Our target was a CENP-V/GFA domain-containing protein from Alphaproteobacteria: MIEGSCLCGAVRFRVKRMSGIVECHCAMCRKAAGGHAGFFFVAMRNEVSWEGEGELTHHESSPGLVRSFCARCGTAMTGANLKEPDETIILAANALDGDVPARVIAQEFRASKATWFEGHDGAEHFDGPYPGWEKLRP

We began with this 80-residue minibinder: SGEGETEEERKERLERILKTLRESLEWALENGYDDMLDHIYYQFARAIKSDDEEEEEEMKRKAEEIYKEVMEKLKKKKKQ

Predicted starting complex, target first:
């Protein structure tokens, strides 16, 4: 079981399976995550269980897209999800606890990368969007 | 009947996805979030799913057309 939680512990999730992790350098993801990038993965909604879900605040960051974070401590718990949910959910990898069976598989929107950060890894790099998002599933 | 979504319900959902995509892209353009247009597009595009492969392809083509229209507006905005 893959588990995640906010900083204060009021919100927790458990997922059965997860995708690889996508590192997004777009400005909105940097602001939402509070770092040089946002880190996200995909799970199936019917495989996710929540504790303290009512403690989430939901922000419509653009029409039809919602980002959710802990109302108490501010920890980002999701990426941008459709307001009308589909079968998948984008969750924040920053909330993951312990070792997980996934690595960063791509960096996207590197053209928007913060100038104050420099990092290297083995993931595939894209100046624009990761082309695999449409088919990304556990 | 084991399927929870009728053909008409699916068509309505896909049309709402396209409508909201246009609204989100135009909102981002109007508010100066130019770098977010691609991200918004791909988040909506991945929700375009249908048991009818021809319908899915058509709706994805329509989503791409909306995206291209907004990108042309961006191009004109930057030349002013």
């Amino acid at each position: 079981m893959i588990e995640g939680s906010c900083l204060c512990g009021a919100v927790r999730f458990r997922v059965k399976r997860m995708s690889g992790i996508v590192e997004c350098h777009c400005a909105m993801c940097r602001k939402a995550a509070g770092g040089h990038a946002g880190f996200f993965f995909v799970a199936m909604r019917n495989e996710v269980s929540w504790e303290g879900e009512g403690e989430l605040t939901h922000h419509e960051s653009s029409p039809g897209l919602v980002r959710s974070f802990c109302a108490r401590c501010g920890t980002a718990m999701t990426g941008a999800n459709l307001k009308e949910p589909d079968e998948t959910i984008i969750l924040a990898a920053n909330a993951l606890d312990g070792d997980v069976p996934a690595r960063v598989i791509a960096q996207e929107f590197r053209a928007s990368k913060a100038t104050w950060f420099e990092g290297h890894d083995g993931a595939e790099h894209f100046d624009g969007p990761y082309p695999g998002w449409e088919k990304l599933r556990p | 009947s084991g399927e929870g979504e009728t053909e008409e319900e699916r068509k309505e959902r896909l049309e709402r996805i396209l409508k909201t995509l246009r609204e989100s892209l135009e909102w981002a353009l109007e508010n100066g979030y130019d770098d977010m247009l691609d991200h918004i597009y791909y988040q909506f595009a991945r929700a375009i799913k249908s048991d009818d492969e021809e319908e899915e392809e058509e709706m994805k083509r329509k989503a791409e057309e909306i995206y291209k229209e907004v990108m042309e507006k961006l191009k004109k905005k930057k030349k002013q």

Let me show you the site. The binder's first helix lay against target S61, S62 and P63 and reached E84. The following loop met target C26 and M28, and the second helix covered hydrophobic target residues including L65, L82 and F109. Every structure and outcome here was predicted by computer, and none was tested experimentally.

## Round 1

We set R16K, E23D and F44L against the starting design, and predicted binding favored the original. Lysine kept the salt bridge to target E84, and position 23 still grazed target P63. In the second helix, however, F44 had covered target G64, L65 and L82, whereas leucine reached only L65. That smaller footprint was the likeliest cause.

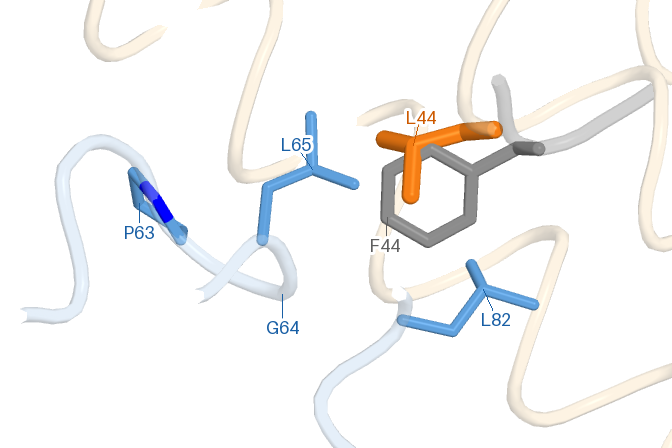
F44L beside target G64, L65 and L82, with the old side chain gray, the new one orange and target residues blue. Dashes in these pictures mark polar contacts in a single prediction; the text counts only contacts that most of the models share.

## Round 2

Next came D38Q, I40V and R46Q, with a roughly neutral effect on predicted binding. These second-helix positions all gave something up: 38 left target F109, 40 receded from target L65, and 46 lost target W133. Meanwhile binder Y33 gained a hydrogen bond to target K31, perhaps compensating. We kept the starting design.

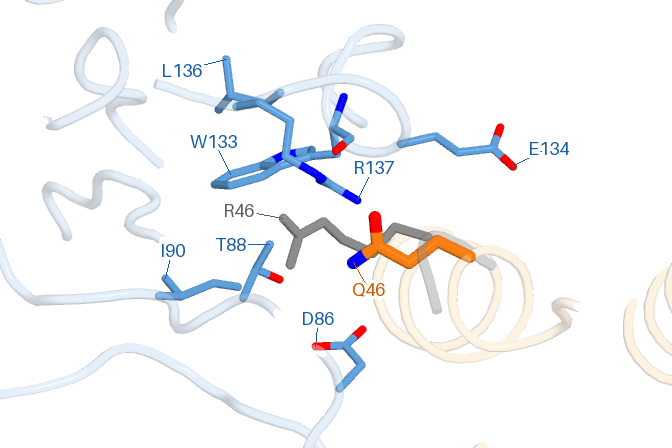
R46Q near target W133 and E134.

## Round 3

When the binder took on Y33F, D35K and F44I, the result was a predicted loss of binding. Loop residue Y33 had rested on target M28, D35 had skimmed target F109 and S112, and F44 had covered the target's L65 patch. The variant could not be placed reliably, so the cause stayed open.

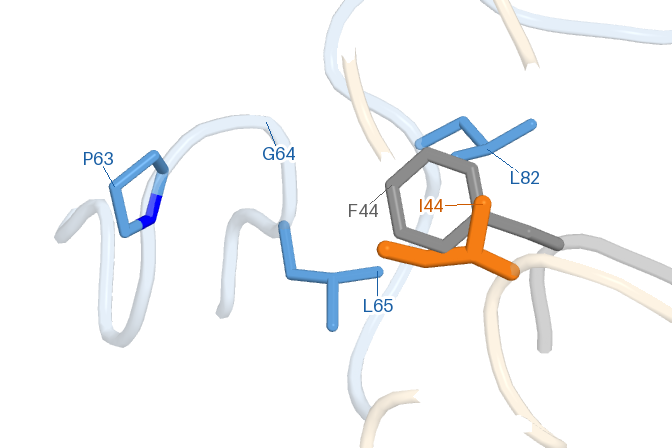
F44I with target G64, L65 and L82.

## Round 4

Introduced together, G2Y, D38S and R46N were a predicted improvement, and we carried all three forward. Y2, near the binder's N-terminus, only brushed target D86. Serine drew back from target F109 and P129, and asparagine gave up arginine's contacts with target W133 and E134. Binder Y33 gained target A27 and K31, but it had also done so in round 2, so the contacts did not explain the gain.

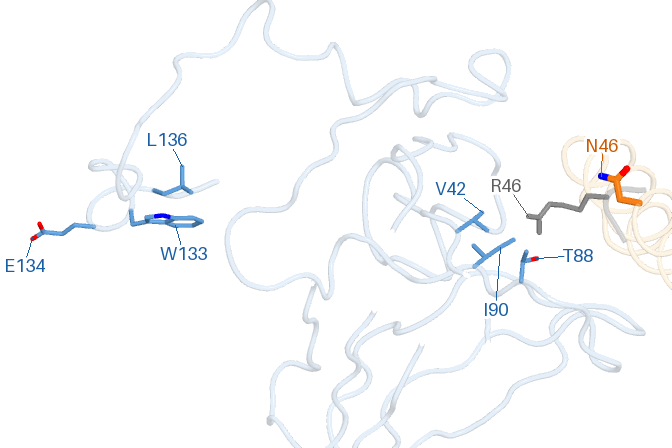
R46N near target I90, W133 and E134.

## Round 5

The E23H, D35M and H39W variant was predicted to bind far less tightly than the best design so far. In that design, binder E23 touched target P63, H39 touched target F109, and D35 now hydrogen-bonded to target S112 and the A27 backbone. Methionine would be a poor partner for those bonds, though the variant's position was too uncertain to check.

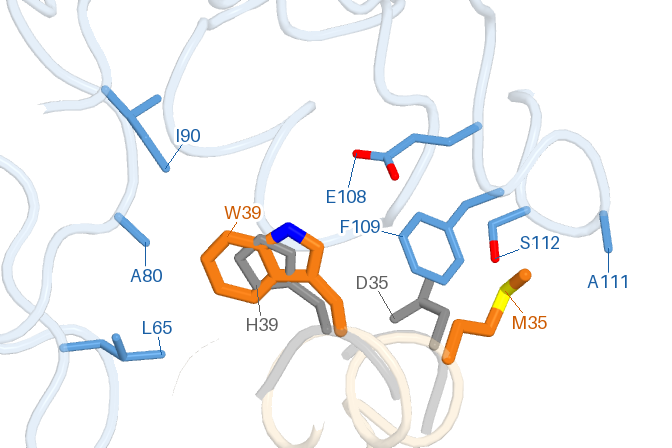
D35M and H39W, overlaid on the earlier design's pose, near target L65, F109 and S112.

## Round 6

Here was the call for E23D alone: predicted binding was essentially flat. Both acids lay against target P63 from the first helix, suggesting that their length mattered little. We retained E23.

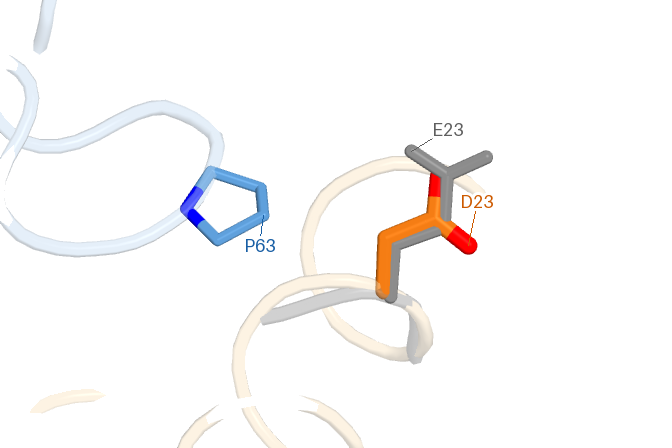
E23D beside target P63, with the old binder overlaid on the new pose.

## Round 7

S24G, D35N and Q43S faced the best design so far, which held a large predicted advantage. All three original residues had made hydrogen bonds: S24 to target S62 and P63, D35 to target A27 and S112, and Q43 to the target's A80 backbone. No trustworthy arrangement emerged, possibly because so many polar anchors changed at once.

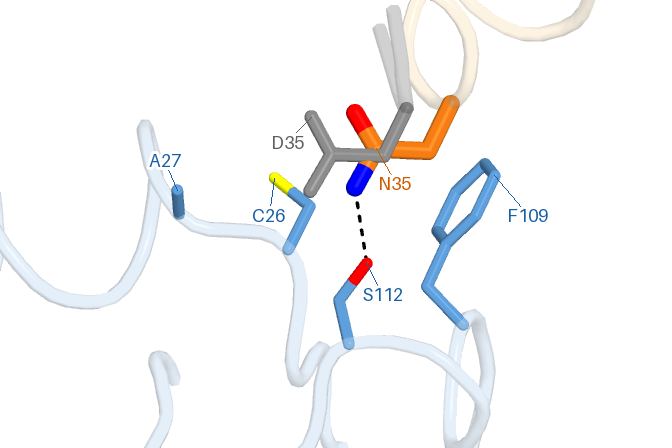
D35N with target C26, A27 and S112.

## Round 8

For T20A, W27H and D35L, the computed effect on binding was strongly unfavorable. In the first helix, T20 had hardly touched the target, but W27 had spanned target M28, S62 and P63. A smaller ring there, or a leucine unable to make aspartate's hydrogen bonds, could explain why the variant found no convincing fit.

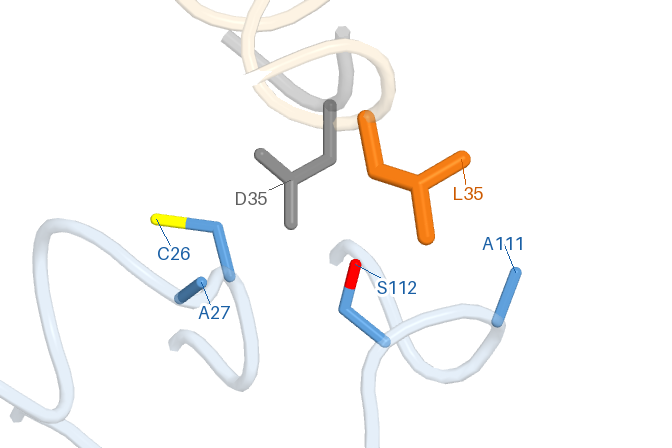
D35L with target C26, A27 and S112.

## Round 9

When the binder took on F44L alone, predicted binding fell. Phenylalanine had nestled against target G64, L65 and L82, while leucine merely grazed P63 and L82. Binder Y33 and D35 also lost contacts. This supported our reading of round 1: being hydrophobic was apparently insufficient, and the patch seemed to need a broad ring.

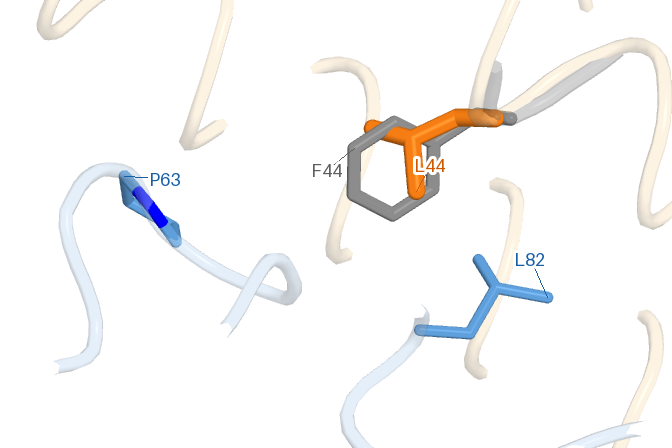
F44L near target P63 and L82, with the old binder overlaid on the new pose.

## Round 10

Introduced into this binder, R16K, T20E and Y33H were a major predicted setback, leaving no dependable pose. R16 had paired with target E84, T20 had skimmed target P63 and G64, and Y33 had hydrogen-bonded to target K31. Histidine may have been too short, or the new charge at 20 unwelcome, but we could not separate the effects.

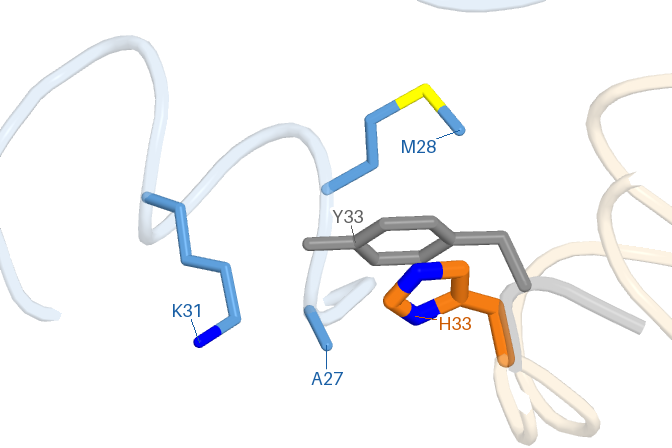
Y33H beside target A27, M28 and K31.

## Round 11

The complex with S24Q, Q43F and F44M was modelled as much weaker than the best design so far, and its geometry was unresolved. Glutamine may have crowded target S62 and P63, where serine had fitted. Phenylalanine's side chain could not hydrogen-bond to target A80, and methionine removed the ring from the target's L65 patch.

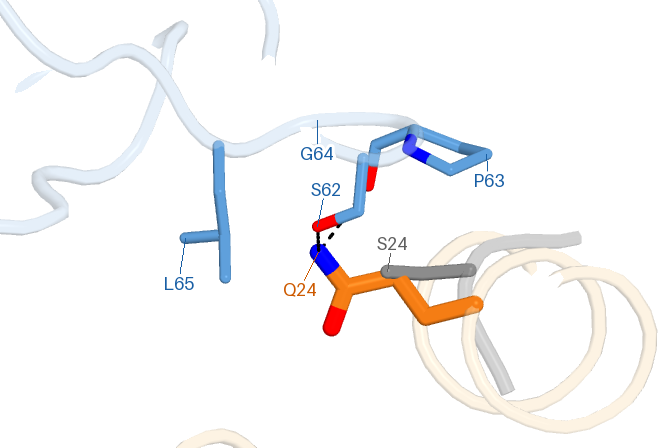
S24Q beside target S62, P63 and G64.

## Round 12

The call for Y33N, D35N and I40T: predicted binding was sharply down. Y33 and D35 had held the binder's loop against target C26, A27 and M28, while I40 only brushed target S62 and L65. Disturbing that loop seemed a plausible cause, although there was no reliable structure to inspect.

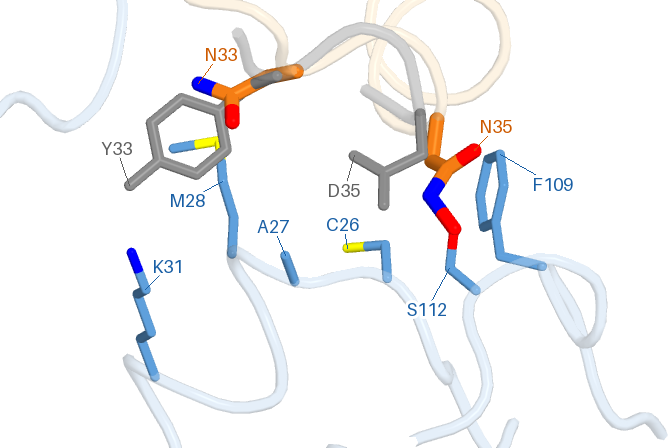
D35N and Y33N with target A27, M28, K31 and S112.

## Round 13

We compared S24M, D35E and F44M with the best design so far, and the variant trailed badly in predicted binding. Its placement was unclear. It lacked the hydroxyl that had bonded to target S62 and the ring that had covered target L65, and its longer acid may have fitted poorly beside target S112.

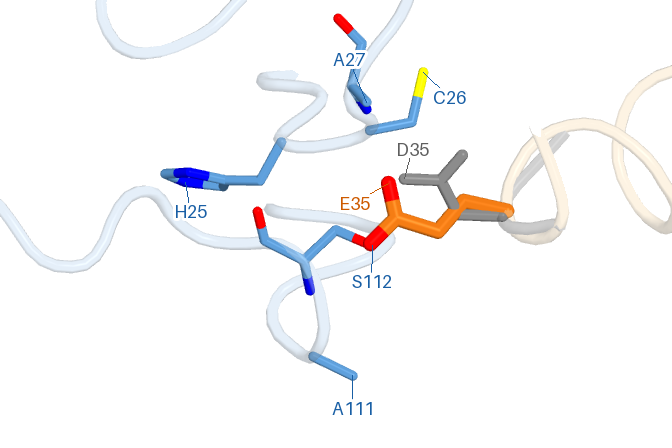
D35E, overlaid on the earlier design's pose, near target C26, A27 and S112.

## Round 14

Then came S24G, M36E and H39Y, with a favorable effect on predicted binding, and we kept all three. Histidine had lain against target F109 alone, whereas tyrosine also reached C24, C26, M28 and C29. In the binder's loop, E36 preserved methionine's packing on target C26 and M28 and added hydrogen bonds to S112 and the A27 backbone, taking over the latter from binder D35. Glycine surrendered serine's hydrogen bonds. The gains at 36 and 39 probably outweighed that loss, though none of these substitutions was tested alone.

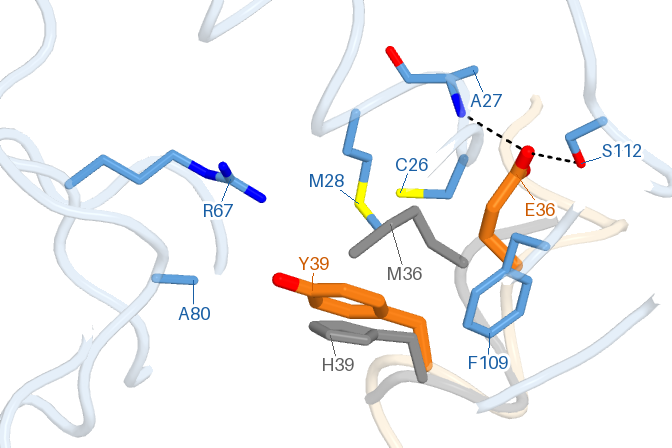
H39Y and M36E near target C26, M28, F109 and S112, with the old binder overlaid on the new pose.

## Round 15

When the binder took on W27A, the result was weaker predicted binding. Tryptophan had bridged target M28, S62 and P63, while alanine scarcely reached P63. Binder Y33 also lost its hydrogen bond to target K31. The large ring apparently tied two parts of the site together, and it stayed.

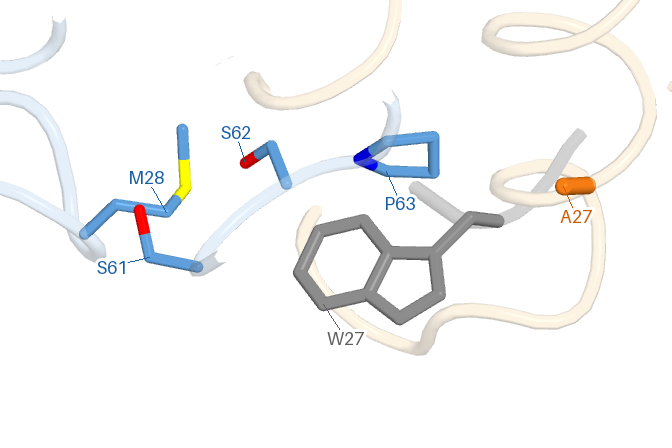
W27A with target M28, S62 and P63.

## Round 16

Introduced alone, Q43R was an improvement in predicted binding, and we adopted it. By then, this second-helix glutamine was resting on target L65 without its earlier hydrogen bond. Arginine kept the packing and restored the bond to the target's A80 backbone, plausibly because its longer chain brought a donor within reach of the carbonyl.

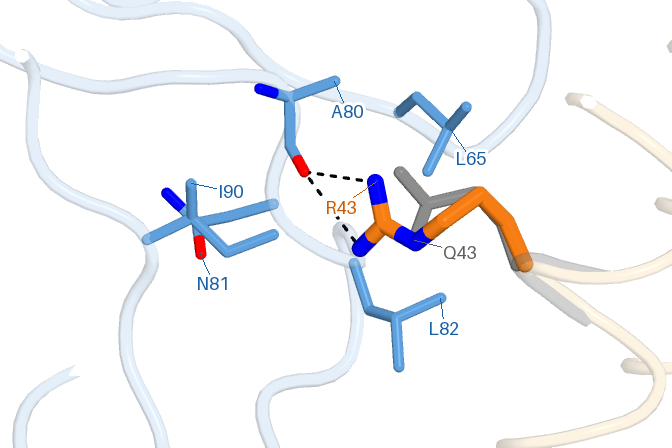
Q43R beside target L65 and A80.

## Round 17

The S38F, R43H and F44H variant was predicted to bind far less tightly than the best design so far. Position 38 still only grazed target F109. H43 touched target L65 and I90 but lost the bond to A80, and H44 retained only target L82. Histidine was probably too short at 43, and too small and polar at 44.

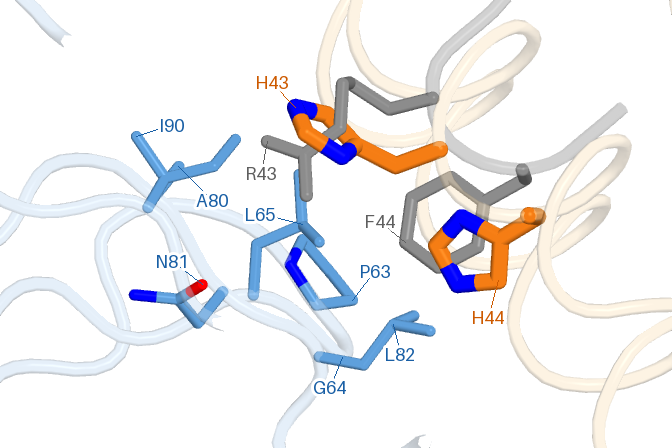
R43H and F44H among target L65, A80, L82 and I90.

## What the target favored

The best design overall came from round 16: SYEGETEEERKERLERILKTLREGLEWALENGYDDELSYIYYRFANAIKSDDEEEEEEMKRKAEEIYKEVMEKLKKKKKQ

It carried G2Y, S24G, M36E, D38S, H39Y, Q43R and R46N, and its predicted binding was far better than at the start, with a confidently modelled interface.

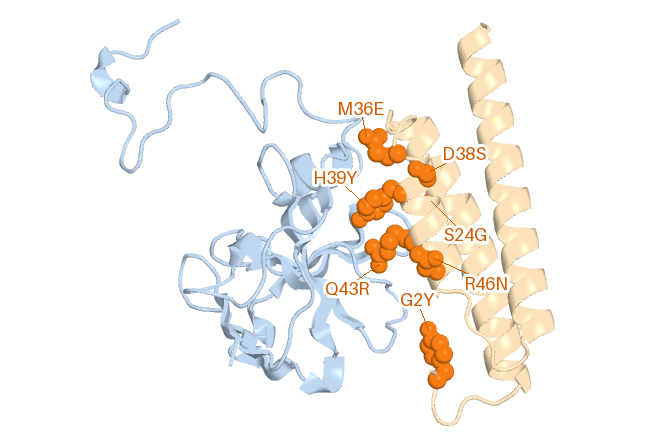
The final complex, with the target pale blue, the binder pale orange and the substituted side chains as orange spheres.

So what should you take home? Single substitutions gave the clearest evidence. The predictions favored tryptophan at binder position 27, spanning target M28 to P63; arginine at 43, reaching the target's A80 backbone; and phenylalanine at 44, covering target G64, L65 and L82.

With less certainty, they favored tyrosines at 33 and 39 around target M28, an acid in the loop to bond with target A27 and S112, and a positive charge at 16 facing target E84. Either acid served at 23, and contact with target W133 and E134 appeared dispensable.

The predictions argued against shrinking the rings at 27 or 44. They also suggested caution at binder D35: every variant that replaced it fared worse, although each carried other substitutions too.